The target is a phage tail assembly protein from Enterobacterales, or possibly one domain of it. Its binding site is a mostly helical surface where greasy side chains sit among acidic ones.

Target sequence: MMSGNITCTGSLPVGILFDGKLHQDVELGLATVGDEIAVIEDGVSDAGVPIAVLARTLTKIGDIPAESITYQLLCDNLVSEDYAYLRTLRDEVKKKLKSMSSALPNTGTQSSGSDDTASQKSKSDAPAL

Starting minibinder, 63 residues: GAARRRALRKELIRYFREIMRRNPKGSLLYRIGKFFLSKALEIEDEDIEDLARISYEYFARHQ

A model of the two together, with the target as the first chain:
Amino acid sequence: MMSGNITCTGSLPVGILFDGKLHQDVELGLATVGDEIAVIEDGVSDAGVPIAVLARTLTKIGDIPAESITYQLLCDNLVSEDYAYLRTLRDEVKKKLKSMSSALPNTGTQSSGSDDTASQKSKSDAPAL
Amino acid sequence: GAARRRALRKELIRYFREIMRRNPKGSLLYRIGKFFLSKALEIEDEDIEDLARISYEYFARHQ
């Protein structure tokens, strides 16, 4: 299921130097609530959380091996201009997801008055929660 | 309905604030409670039931 996530690709303005080579081609997905929880559970400081989340959602940085795309790599090598770019790319991923949601049938067949009159709705809202 | 979701949001805000009050500042549970509180304050009504399920399940595991 990991490969089913929505992503966008792009090119870092500056790039990340790794093993003597400059890497600019990126692919970015969306962070889940679970990603942020995992980062907090790892003990990353509040200031580091956004970078650690990026490390979990960047699926590609040039030819850098996936296991080398880490919080520390980004802390040491991601310059502020590239970080700002990645924030814009994340917004593009969000827009891509939203446009896919809009294209799906989302109109409920919310009771159009056929059977709702048969159910006593006021009673069903009384159960203990 | 919309009234049920607004009530749930208020309940979640109370719940997360209680978790933060009961746990030392900077502790894991404090920080997770703070994270969920910020989500409860910003998230749309239609997503509040999902937030509730995720958060209740998390804290049930970490009691």

All structures here are model-generated, and every effect on binding is predicted by scoring them, not measured.

The binder's second helix lies against the target's hydrophobic Val33, Ile37 and Ile40, which are bordered by Glu36, Glu41 and Asp46. Each round mutates the incumbent, the best binder so far, and only a superior variant replaces it.

What happens with Arg4 to Ser, away from the interface, and Leu28 to Trp, where leucine rests on the target's Ile40 and Glu41?

Prediction: The variant is far inferior by the score, with no reliable binding pose. Tryptophan may be too bulky here.

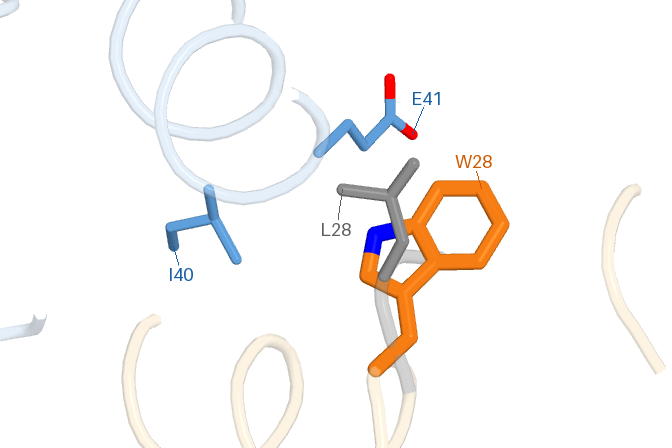
Leu28 to Trp beside target Ile40 and Glu41, with the old side chain gray, the new one orange and target residues blue. The close-ups each come from a single predicted structure, whose polar contacts are dashed; the discussion ignores those that don't recur across predictions.

How about Phe35 to Arg with His62 to Arg? Phe35, on helix 2, covers target Val33, Glu36, Ile37 and Ile40, while His62, on helix 3, grazes target Glu41.

Prediction: Affinity is expected to fall sharply. No convincing complex forms, plausibly because a charge lands on the hydrophobic patch.

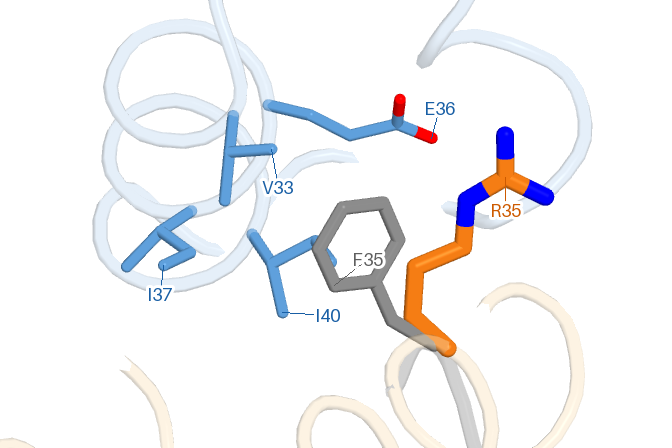
Phe35 to Arg near target Val33, Glu36, Ile37 and Ile40.

What if Phe35 to Asn comes with Pro24 to Lys, Lys39 to His and Tyr58 to Trp? Pro24 and Lys39 lack steady partners; Tyr58, on helix 3, touches target Ile37 and hydrogen-bonds to Glu41.

Prediction: This is inferior by the score. In a shifted pose, Trp58 keeps tyrosine's contacts, and Asn35 and His39 both hydrogen-bond to target Glu36. Those bonds probably cannot repay the loss of phenylalanine's broad nonpolar surface.

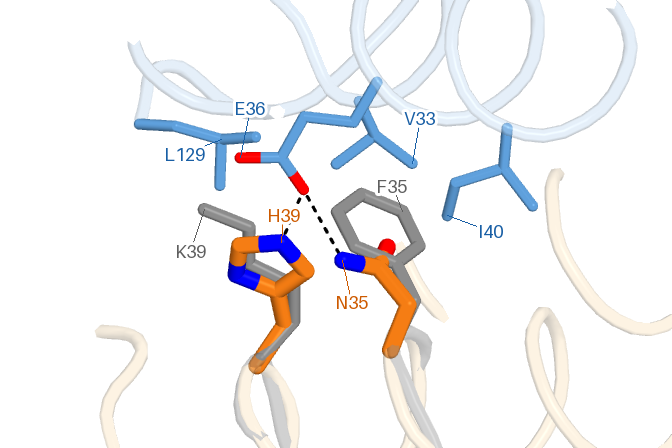
Phe35 to Asn and Lys39 to His, with target Val33, Glu36, Ile40 and Leu129.

How do Leu28 to Lys and Phe35 to Asn, both replacing partners of target Ile40, fare alongside the peripheral Arg4 to Tyr and His62 to Asn?

Prediction: They are expected to reduce affinity greatly. The binder finds no dependable pose, likely because two hydrophobic contacts turn polar together.

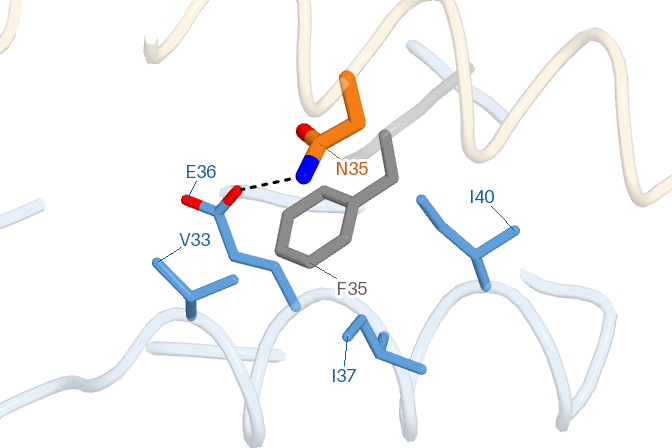
Phe35 to Asn facing target Val33, Glu36, Ile37 and Ile40.

What about Arg4 to Met with Arg31 to Met? Arg31, on helix 2, lies against target Ile40, hydrogen-bonds to the Val44 backbone and forms a salt bridge with Asp46.

Prediction: By the score, the pair is far inferior, and its placement is uncertain. Methionine can mimic arginine's greasy stem but not its charged tip, which may explain the loss.

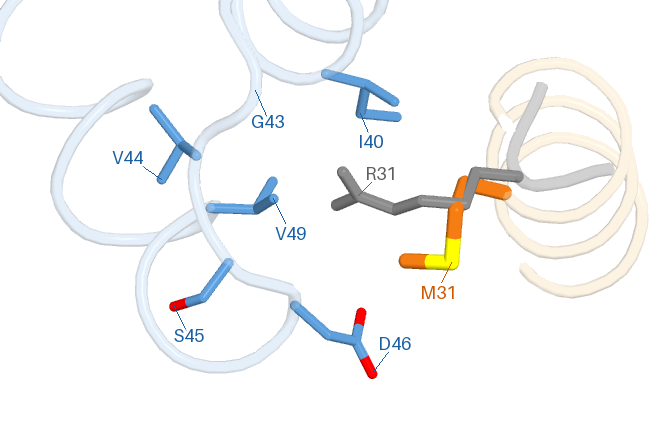
Arg31 to Met near target Ile40, Val44 and Asp46.

What follows from Lys34 to Arg and Asp47 to Gln? Lys34, on helix 2, only brushes target Asp46, and Asp47, on helix 3, has no steady contact.

Prediction: These mutations are expected to enhance affinity, and both enter the incumbent. The pose shifts and Arg34 makes a salt bridge with target Asp46. That bridge is a plausible cause, though Gln47, still without a partner, also removes a negative charge from a binder facing an acidic site.

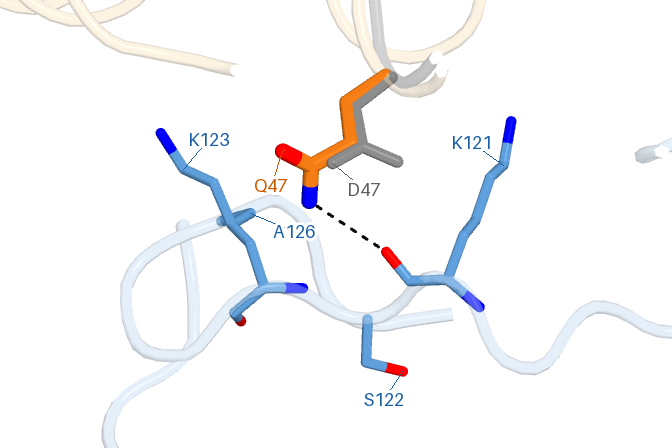
Asp47 to Gln, shown with target Lys121, Ser122, Lys123 and Ala126.

Where do Arg14 to Pro, Phe35 to Leu, Lys39 to His and Gln47 to Glu lead? Phe35 covers the hydrophobic patch, Lys39 skims target Glu36, and the other two make no lasting contact.

Prediction: The result is far inferior by the score and lacks a trustworthy pose. Proline may break helix 1, so this says little about the accompanying mutations.

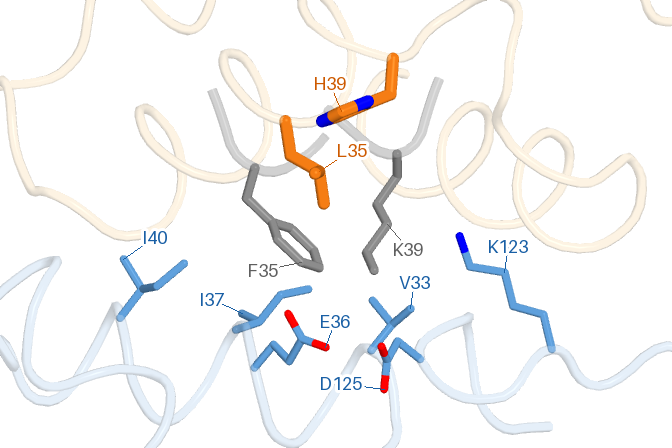
Phe35 to Leu and Lys39 to His near target Val33, Glu36, Ile37 and Ile40.

What if the same two helix 2 positions take Phe35 to Ile and Lys39 to Arg, with Ile43 to Tyr and Asp50 to Glu? Ile43 is an unengaged loop residue, while Asp50, on helix 3, pairs with target Lys121.

Prediction: A large drop in affinity is expected. The binder moves, and Arg39 bridges to target Glu36, but the Lys121 bridge disappears and Ile35 reaches only target Glu36 and Ile40. Isoleucine, branched close to the backbone, may fit poorly.

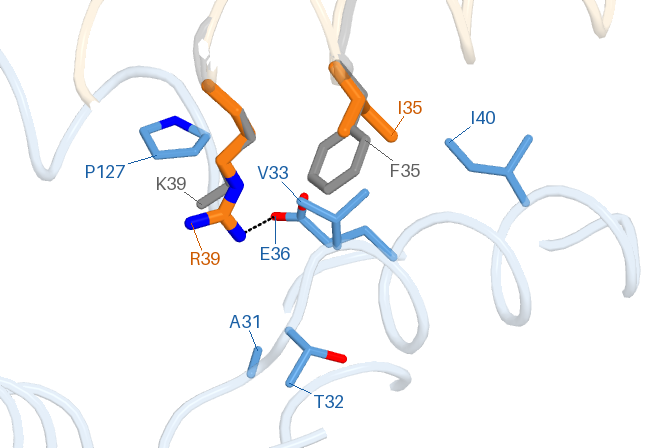
Phe35 to Ile and Lys39 to Arg, with target Val33, Glu36, Ile40 and Pro127.

How does Arg34 to Lys, at the bridge to target Asp46, combine with Phe35 to Arg on the patch and the outlying Gln47 to Glu and His62 to Arg?

Prediction: It is far inferior by the score. In the altered pose, Arg35 and Arg62 pair with target Glu36 and Glu41 respectively, while Lys34 lets go. The new salt bridges apparently cannot replace the old one and the lost packing.

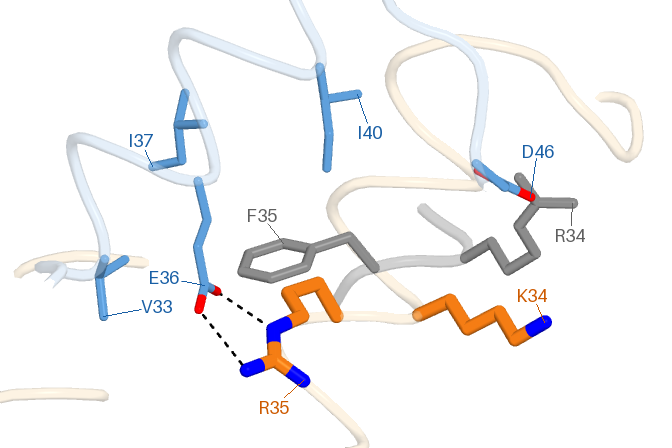
Phe35 to Arg and Arg34 to Lys near target Glu36, Ile37, Ile40 and Asp46.

What comes of Ile32 to Leu, Ile43 to Gln, Asp50 to Gln and Tyr58 to His? Ile32, on helix 2, nestles against target Ile37 and Ile40; Tyr58 meets target Ile37 and Glu41.

Prediction: Expected affinity falls steeply. The pose changes, Leu32 misses target Ile37, and Gln50 loses the bridge to target Lys121. His58 still hydrogen-bonds to target Glu41 but no longer lies against it. Thinner packing is a likely contributor.

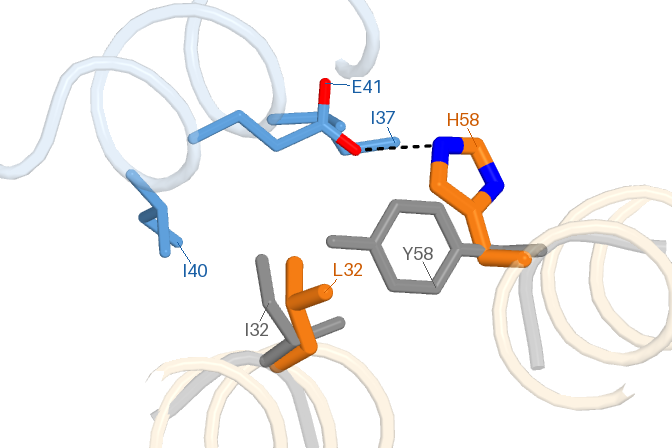
Tyr58 to His and Ile32 to Leu beside target Ile37, Ile40 and Glu41.

And Phe35 to Leu with Asp50 to Ala, changing the ring on the patch and the partner of target Lys121?

Prediction: Superior by the score, this pair is carried forward. After a shift, Leu35 contacts target Glu36, Ile37 and Ile40, and Ala50 grazes target Pro127. An aromatic ring seems unnecessary, but the contacts do not explain the gain, and either mutation could be responsible.

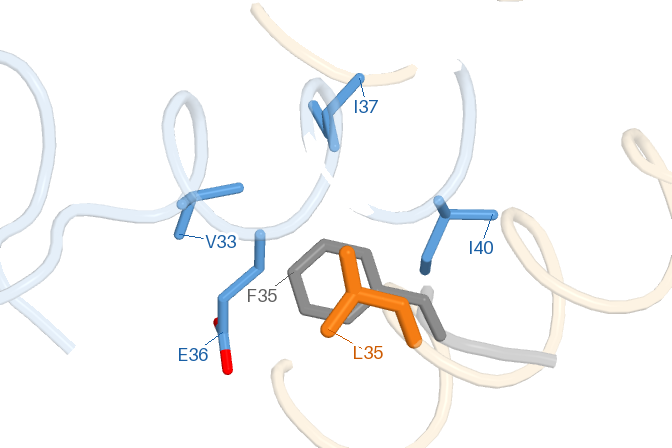
Phe35 to Leu with target Val33, Glu36, Ile37 and Ile40.

What do Arg31 to Lys, Ile32 to His, Glu49 to Tyr and Tyr58 to Phe do? Arg31 holds target Val44 and Asp46, Ile32 sits on the patch, Tyr58 hydrogen-bonds to target Glu41, and Glu49 is unengaged.

Prediction: They are expected to reduce affinity severely, and no clear pose emerges. Lysine's simpler tip, histidine's polarity and phenylalanine's missing hydroxyl could each contribute.

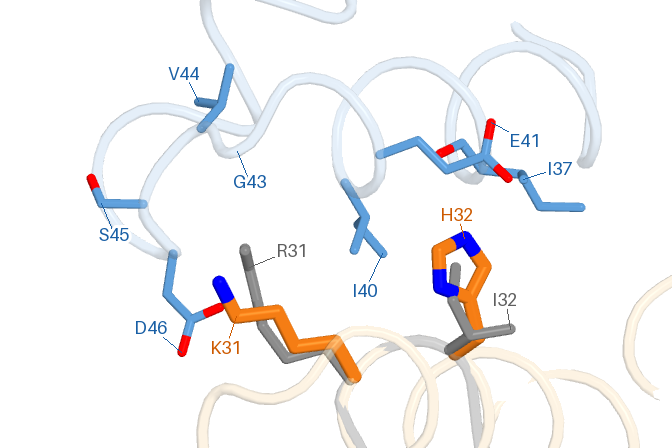
Arg31 to Lys and Ile32 to His near target Ile37, Ile40, Val44 and Asp46.

How about Arg5 to Lys, outside the interface, with Leu35 to Lys, where leucine meets target Glu36, Ile37 and Ile40?

Prediction: The score rates this far inferior. Lys35 gains a salt bridge to target Glu36 but leaves Ile37, and the binder's Tyr58 stops packing against target Glu41. Since the other mutation is mild, position 35 seems to prefer a nonpolar side chain even when a charge finds a partner.

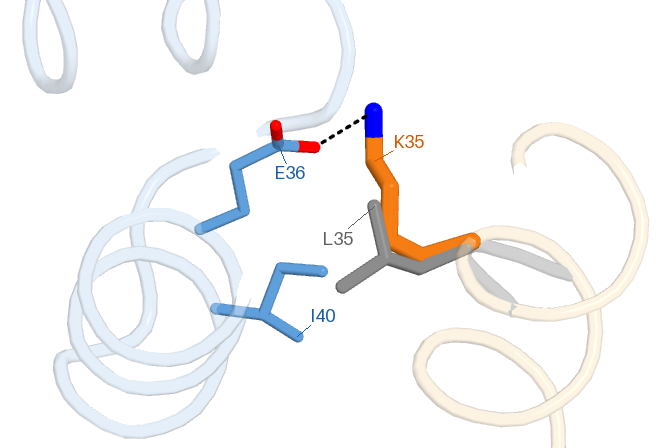
Leu35 to Lys beside target Glu36 and Ile40.

What if Leu35 to Pro joins Lys39 to Val, Ile54 to Leu and Tyr58 to Arg? Lys39 now bridges to target Glu36 and touches Leu129. The other three meet target Ile37, Ile54 only faintly.

Prediction: Much lower affinity is expected, with no settled pose. Proline probably distorts the main binding helix, although the other mutations may also hurt.

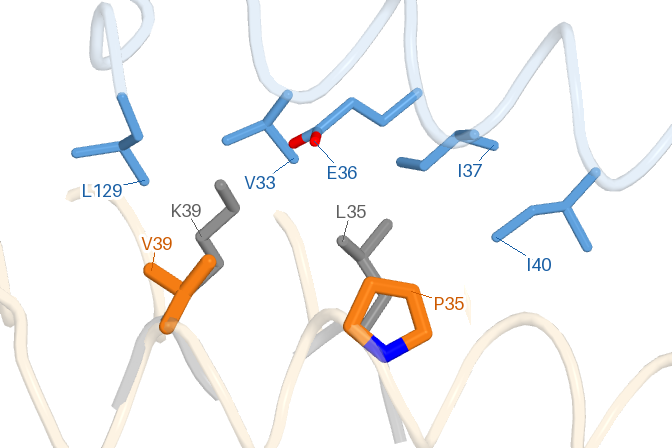
Lys39 to Val and Leu35 to Pro near target Glu36, Ile37, Ile40 and Leu129.

What does a round of Arg31 to His and Gln47 to Asp bring? Arg31 engages target Ile40, Val44 and Asp46, and Gln47 now leans on target Leu129.

Prediction: This variant is far inferior by the score. His31 hardly reaches target Ile40 and Asp46, and Asp47 loses contact. Histidine is likely too short and too weakly charged to do arginine's job.

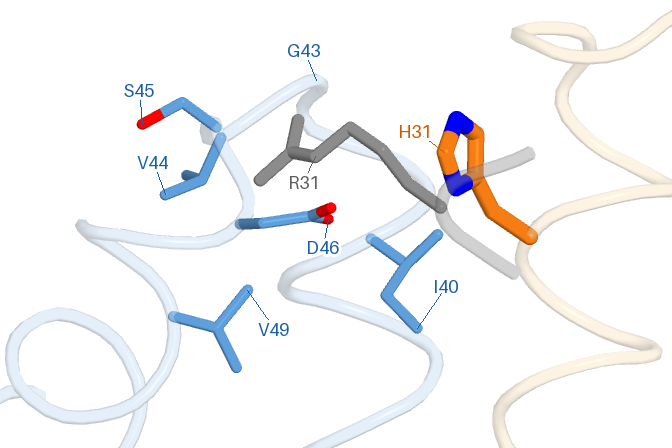
Arg31 to His with target Ile40, Val44 and Asp46.

How do Lys10 to Arg, Tyr30 to Trp, Lys39 to His and Ile43 to Met fare? The first two have no steady contacts; Lys39 pairs with target Glu36 and, like Ile43, touches target Leu129.

Prediction: The set is expected to enhance affinity and becomes the incumbent. As the pose adjusts, His39 hydrogen-bonds to target Glu36, Met43 brushes target Val33, and Leu35 slips off target Ile37. Arg10 and Trp30 remain unengaged. These contacts offer no obvious reason for the gain.

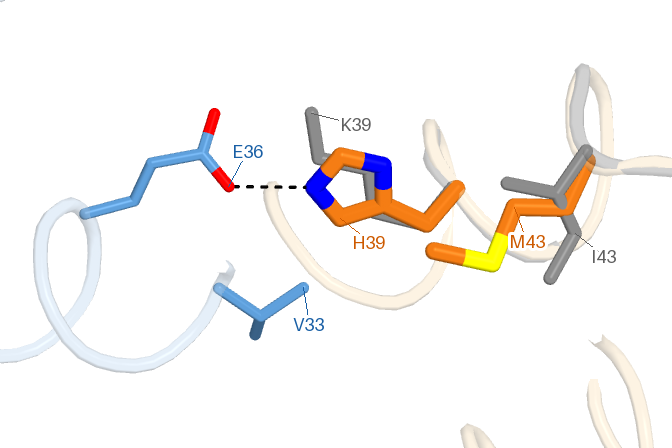
Lys39 to His and Ile43 to Met near target Val33 and Glu36.

That incumbent is the best design overall, far superior to the start by the score, with a confidently predicted interface. It carries Lys10 to Arg, Tyr30 to Trp, Lys34 to Arg, Phe35 to Leu, Lys39 to His, Ile43 to Met, Asp47 to Gln and Asp50 to Ala.

Final sequence: GAARRRALRRELIRYFREIMRRNPKGSLLWRIGRLFLSHALEMEDEQIEALARISYEYFARHQ

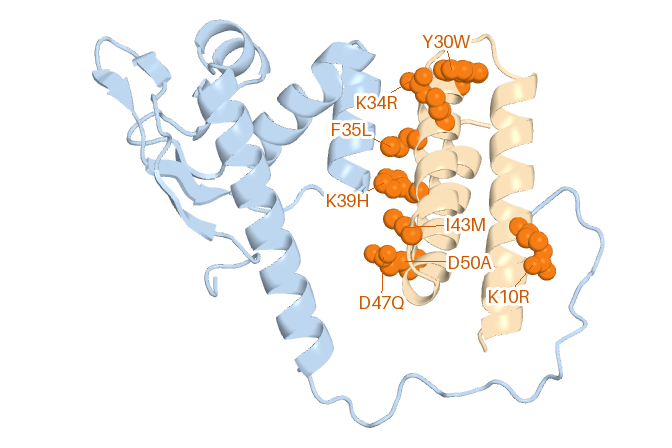
The final complex, with the target pale blue, the binder pale orange and side chains that differ from the start as orange spheres.

The predictions favor a binder with a hydrophobic helix face, made of Leu28, Ile32, Leu35 or Phe35, and Phe36, over the target's Val33, Ile37 and Ile40. Around it, they favor partners for the target's acids: Arg31 and Arg34 for Asp46, His39 for Glu36, and Tyr58 for Glu41. Arg31 also reaches the target's backbone, and every variant replacing it is far inferior by the score.

Because mutations came in groups, individual preferences remain inferences. Still, the predictions argue against charged or polar residues at binder position 35, bulk or charge at 28, proline within helices, and giving up central hydrophobic packing for an extra salt bridge.